# Binding the helical face of SepF

The surface this binder covers is formed mainly by two helices of the cell division protein SepF from Cyanobium. It combines aromatic side chains with a low stretch of glycine and alanine, bordered by polar and charged residues.

Target sequence: MQSPFGDWLPEVVVFHPIGFEDAQAIVEAVRELKTAVVHAGAMDRAEAQRLIDFVAGGVCAIDGQAECLDPLTFVFAPEVIALQRDRPAES

Starting minibinder, 67 residues: PPPSFEGKGLAGFYAGVRDVVLEKLPNDPKAKEVLEKLEKIAEMPEEEAKKELVEVAFEVLDILKNQ

Co-folded model of the target and the binder:
Amino acid sequence: MQSPFGDWLPEVVVFHPIGFEDAQAIVEAVRELKTAVVHAGAMDRAEAQRLIDFVAGGVCAIDGQAECLDPLTFVFAPEVIALQRDRPAES
Amino acid sequence: PPPSFEGKGLAGFYAGVRDVVLEKLPNDPKAKEVLEKLEKIAEMPEEEAKKELVEVAFEVLDILKNQ
């Protein structure tokens, strides 16, 4: 994490949340222009869904982007990061 | 209805914040204030609503963290 441009350096942070309150740190990371990879596999499925929805909403609210990799794995990126997929969202 | 901010992201976020307040803080004096903010946010244009909802969401999470 050592960079002369810490606030400006695009970073990827991997989160393994264990509770709903972890949502704040994830949204804040994206607000700080970091890309967050979230794997909610340690949480109960229903609670994981609530966390994911909350984070996705917060990220959307700060003009960020969200991609679903699987039901428990998401990538959240700030607007300035080009988040690409190799196929359209459906199919 | 069309999925603007009511889509999975913003709609989920709004509902999540409101549900947390109603379920975890029903008797907290800050809860009434937060719910009033949410009512105003629901009437805002999307760009304005996004900014206000983030602030309210962080306020709610901070209240929960300090319990």

The binder's helix 2 lies against target Phe20, Phe54, Gly57, Gly58 and Ala61. Its helix 4 shares part of that surface and also reaches target Gln24, Val27, Glu28 and Asp63. All structures and binding outcomes here are computed predictions, with nothing measured in an assay.

Each design makes one swap in the running best, which at first is the starting sequence.

## Helix 1 and the polar side of helix 4

Q: Binder Gly7, in helix 1, has no steady contact with the target. How does Gly7Asn change predicted binding?

A: It erodes predicted binding, so Gly7 stays. The asparagine finds no lasting partner on the target either, and the contacts do not explain the loss.

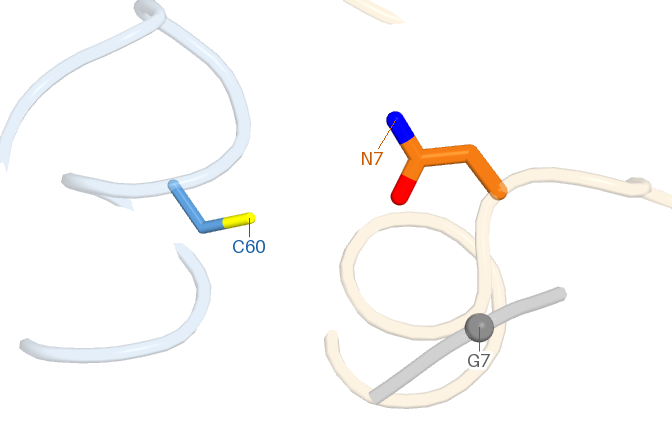
Gly7Asn near target Cys60, with the old binder laid onto the new pose, the old side chain gray, the new one orange and the target residue blue. Only one of the repeated predictions is pictured each time, with dashes for its possible hydrogen bonds; a bond that most other predictions lack is treated as absent in the text.

Q: Binder Asp62, in helix 4, only grazes target Gln24. Suppose Asp62Gln were present: would the modelled binder be a poorer one?

A: No, it is predicted to be a better one, and it becomes the running best. Gln62 forms a hydrogen bond to target Gln24, probably helped by its longer reach. Elsewhere, binder Glu55 gains a salt bridge with target Arg31, which may also contribute.

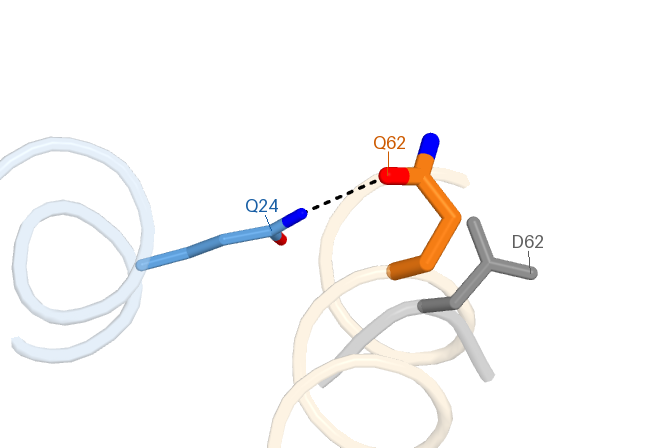
Asp62Gln beside target Gln24.

Q: Binder Glu55, also in helix 4, now pairs with target Arg31. Does Glu55Lys improve or worsen predicted binding?

A: It worsens it greatly in the prediction, and Glu55 stays. The binder can no longer be placed on the target with confidence. A likely reason is that reversing the charge turns attraction to the arginine into repulsion.

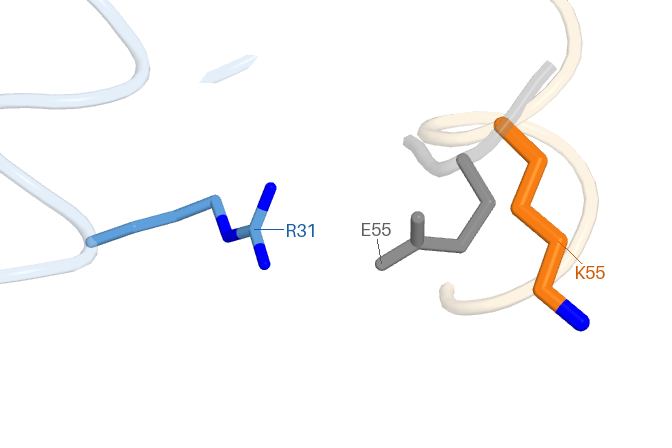
Glu55Lys with target Arg31.

Q: Binder Gln62 holds a hydrogen bond to target Gln24. Does Gln62Met reduce the predicted affinity?

A: Yes, predicted affinity seems to fall sharply, so Gln62 is kept. Methionine only brushes target Gln24. It is about as long as glutamine but lacks the amide, which suggests that reach helps here only when the tip can form a good hydrogen bond.

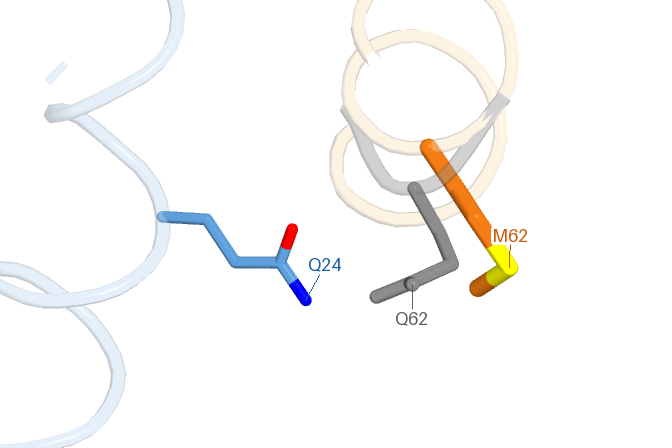
Gln62Met beside target Gln24.

## Along helices 2 and 4

Q: Binder Lys24, in helix 2, makes glancing contact with target Phe20. Does Lys24Thr damage the modelled interface?

A: Yes, predicted binding likely suffers a great deal, and Lys24 stays. Threonine makes only a faint contact, with target Arg50. Such light contacts do not explain so large a loss, though threonine's branched side chain may suit the helix less well.

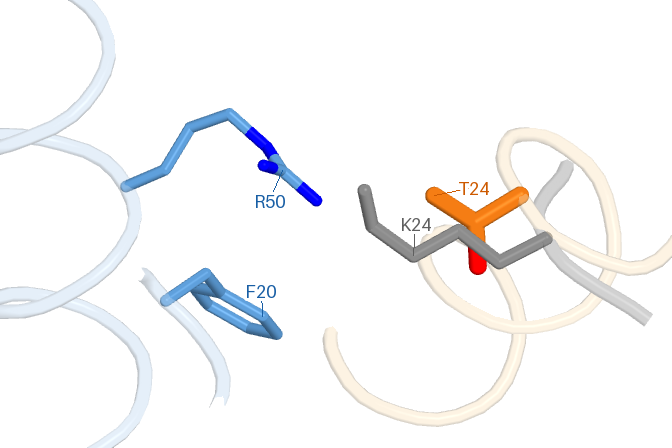
Lys24Thr with target Phe20 and Arg50.

Q: Binder Phe13, in helix 2, rests on target Phe54, Gly57, Gly58 and Ala61. What does Phe13Tyr do to predicted binding?

A: It weakens predicted binding, so Phe13 remains. Tyrosine still lies against target Phe54, Gly57 and Gly58 but loses Ala61. Its added hydroxyl may be hard to accommodate where a ring sits so close to the target's backbone.

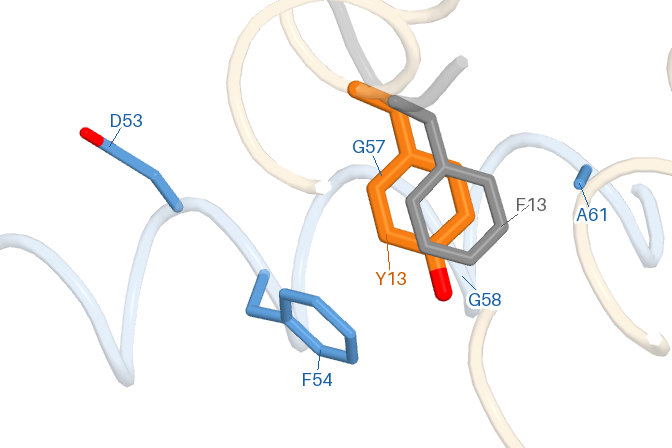
Phe13Tyr with target Asp53, Phe54, Gly57, Gly58 and Ala61.

Q: Binder Phe58, in helix 4, lies against target Gln24, Val27, Glu28 and Arg31. With Phe58His, would we expect a poorer binder?

A: Yes, a far poorer one is predicted, and the swap is dropped. No reliable bound arrangement emerges. Histidine is more polar, and probably a poor match for target Val27 and the carbon stems of the side chains around it.

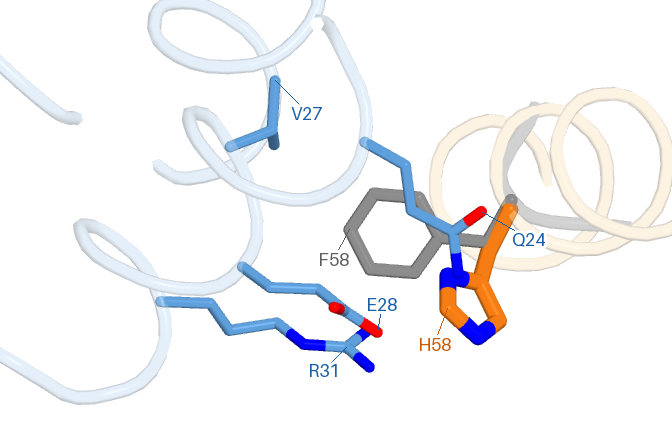
Phe58His laid onto the earlier design's pose, with target Gln24, Val27, Glu28 and Arg31.

Q: Back in helix 2, binder Phe13 covers target Gly57 and Gly58 along with Phe54 and Ala61. Can you tell whether Phe13Ile improves or worsens predicted binding?

A: It worsens predicted binding severely, and Phe13 stays. The binder's position becomes uncertain. Glycines have no side chains and so leave a flat patch on the target helix, which a branched isoleucine probably cannot cover as a ring does, hydrophobic though it is.

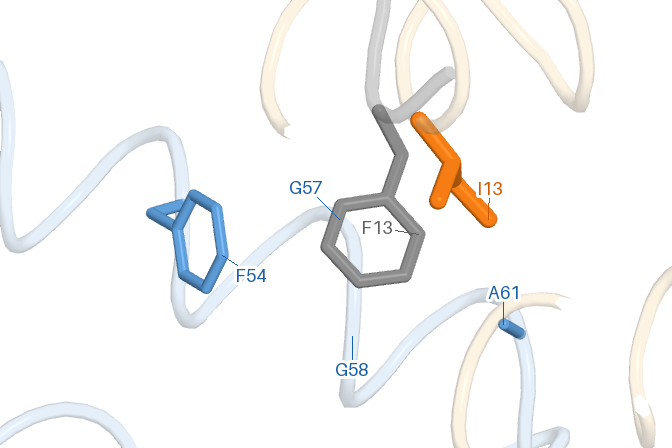
Phe13Ile laid onto the earlier design's pose, with target Phe54, Gly57, Gly58 and Ala61.

Q: Binder Glu55 forms its salt bridge with target Arg31. Does Glu55Gln lower the computed affinity?

A: Yes, computed affinity seems to drop steeply, so Glu55 is retained. Glutamine keeps no steady hold on the target. Since it has nearly the shape of glutamate without the charge, the negative charge appears to be what matters.

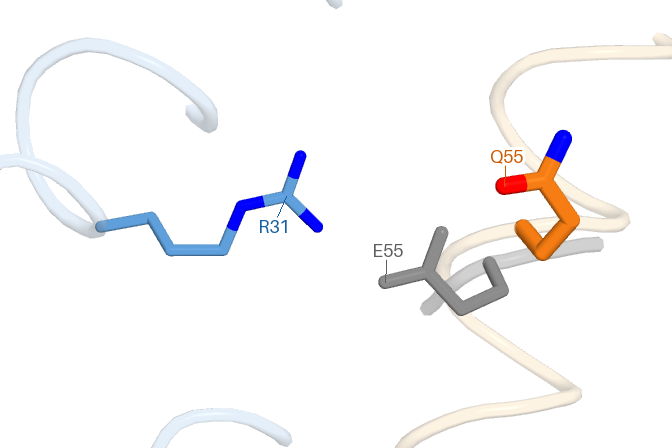
Glu55Gln with target Arg31.

Q: Binder Phe58 sits among target Gln24, Val27, Glu28 and Arg31. Would you expect Phe58Asp to damage the interface?

A: Yes, binding is predicted to suffer badly, and the running best is unchanged. The modelled complex is too uncertain to read contacts from. Aspartate removes most of the nonpolar surface and may put a negative charge near target Glu28, costs that nearby Arg31 apparently cannot offset.

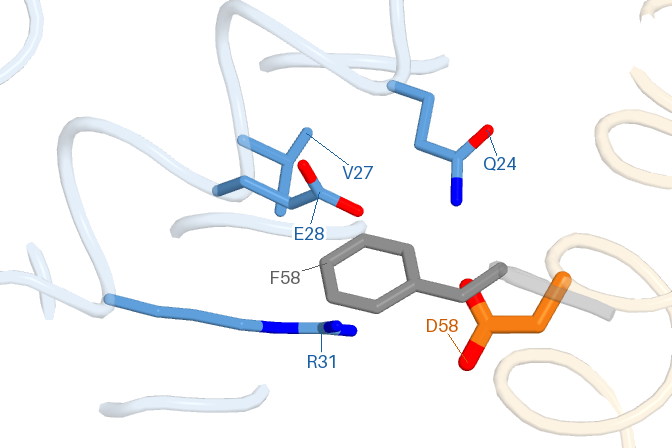
Phe58Asp with target Gln24, Val27, Glu28 and Arg31.

Q: Binder Gly16, in helix 2, scarcely reaches target Phe54. How does Gly16Leu change predicted binding?

A: It boosts predicted binding, and Leu16 joins Gln62 in the running best. Leucine presses against target Asp53 and Phe54. Binder Pro3 also gains contact with target Phe74, and binder Lys24 settles against target Phe20. The new side chain probably fills space that glycine leaves empty, and it may steady the helix as well.

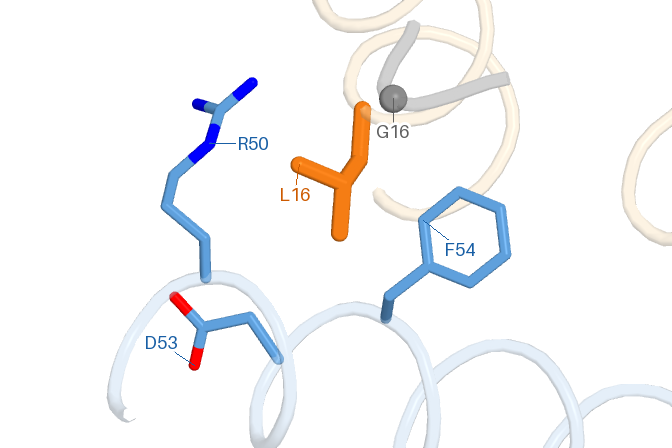
Gly16Leu with target Arg50, Asp53 and Phe54.

## Around target Val27 and Arg31

Q: Binder Glu55 still pairs with target Arg31. Suppose we have Glu55Trp: does the modelled binder become a poorer one?

A: Yes, it is predicted to be much poorer, and Glu55 stays. Tryptophan only skims target Arg31. An aromatic ring can stack against arginine, but nothing here seems to replace the salt bridge. Lysine, glutamine and tryptophan all remove the negative charge, and all fare far worse.

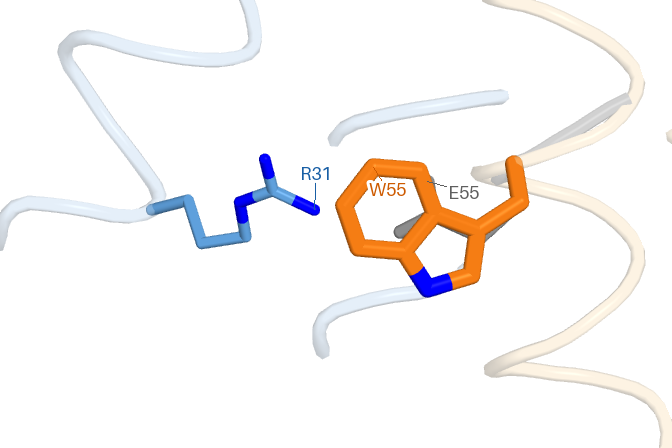
Glu55Trp with target Arg31.

Q: The ring of binder Phe58 touches target Gln24, Val27, Glu28 and Arg31. Is predicted binding better or worse with Phe58Leu?

A: It is predicted to be better, and Leu58 is carried forward. Leucine keeps the contacts with target Gln24, Val27 and Glu28 and gives up Arg31, while binder Val54 gains contacts with target Ala61 and Ile62. A smaller side chain may let helix 4 seat more snugly. Taken with histidine and aspartate, this suggests that the position needs nonpolar character but can do without a ring.

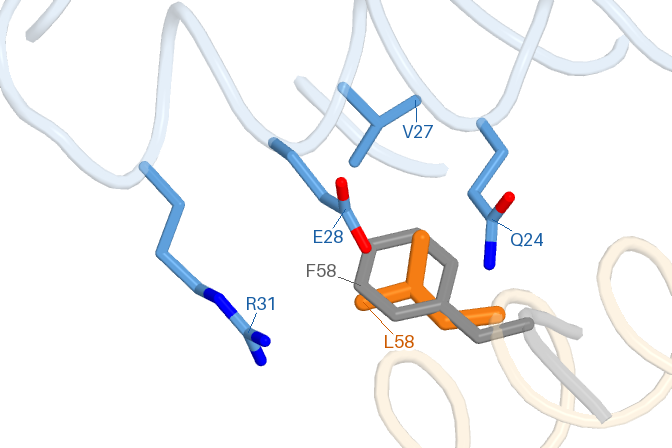
Phe58Leu with target Gln24, Val27, Glu28 and Arg31.

## From target Arg50 to Asp63

Q: In the running best, binder Phe13 lies over target Gly57, Gly58 and Ala61. Does Phe13Lys reduce the expected affinity?

A: Yes, expected affinity seems to decrease greatly, so Phe13 is kept. The prediction yields no trustworthy placement for the binder. Lysine probably brings a charge to a patch with no partner for it and, like isoleucine, offers no flat face.

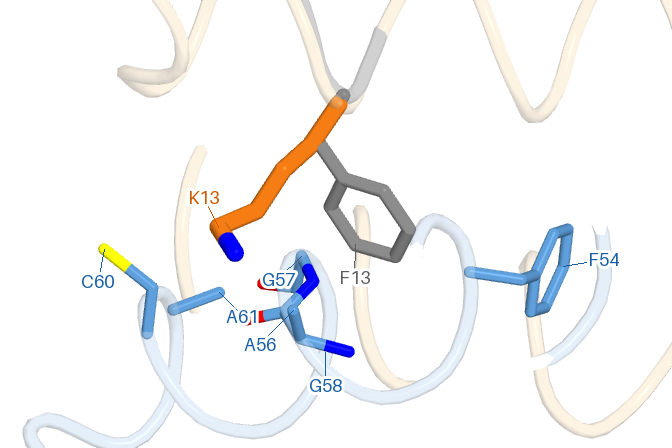
Phe13Lys laid onto the earlier design's pose, with target Phe54, Ala56, Gly57, Gly58, Cys60 and Ala61.

Q: Binder Val20, in helix 2, nestles against target Phe20 and Phe54. Can you say whether Val20Asp harms the modelled interface?

A: Yes, predicted binding likely suffers heavily, and Val20 stays. Aspartate still touches target Phe20 and even forms a salt bridge with target Arg50. However, it loses target Phe54, and binder Lys65 loses its contact with target Glu21. The new ion pair apparently cannot pay for placing a charge beside an aromatic patch.

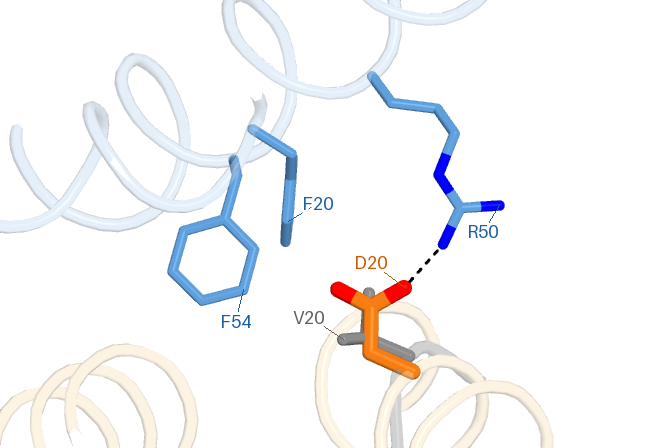
Val20Asp with target Phe20, Arg50 and Phe54.

Q: Binder Lys50, in helix 4, leans on target Ala61 and forms a salt bridge with the target loop residue Asp63. How does Lys50Ile change predicted binding?

A: It strongly erodes predicted binding, so Lys50 remains. Isoleucine keeps the contact with target Ala61 but cannot pair with Asp63, which points to the lost salt bridge as the likely cause.

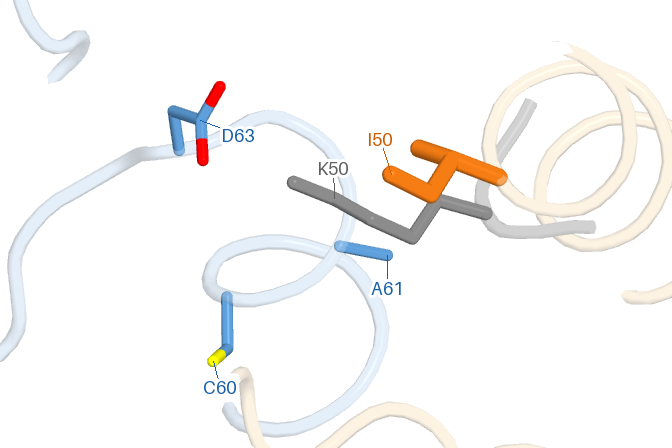
Lys50Ile with target Cys60, Ala61 and Asp63.

## The interface as a whole

The best design overall carries Gly16Leu/Phe58Leu/Asp62Gln. It is predicted to bind far better than the starting design, and its interface is modelled with confidence.

Final sequence: PPPSFEGKGLAGFYALVRDVVLEKLPNDPKAKEVLEKLEKIAEMPEEEAKKELVEVALEVLQILKNQ

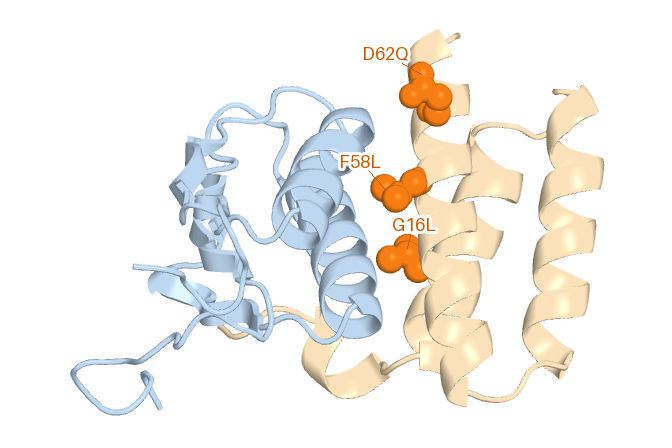
The whole final complex, with the target pale blue, the binder pale orange and the side chains of Gly16Leu/Phe58Leu/Asp62Gln as orange spheres.

The predictions favor a nonpolar core built around target Phe20 and Phe54. Binder Leu16, Val17, Val20, Ala57, Leu61 and Leu64 cover these rings, with leucine preferred to glycine at position 16. Beside them, target Gly57, Gly58 and Ala61 favor a plain aromatic ring at binder position 13. The patch around target Val27 favors a nonpolar side chain at binder position 58, where leucine is the best of those tried.

Around that core, the predictions favor matched polar partners: a negative charge at binder position 55 for target Arg31, a positive charge at 50 for target Asp63, and a glutamine at 62 to form a hydrogen bond with target Gln24. They also prefer glycine to asparagine at binder position 7 and lysine to threonine at 24, for reasons the contacts leave unclear.

The predictions argue against polar or charged side chains at binder positions 13, 20 and 58, even where a new salt bridge is on offer. They also argue against giving up the ring at 13, the charges at 50 and 55, or the amide at 62.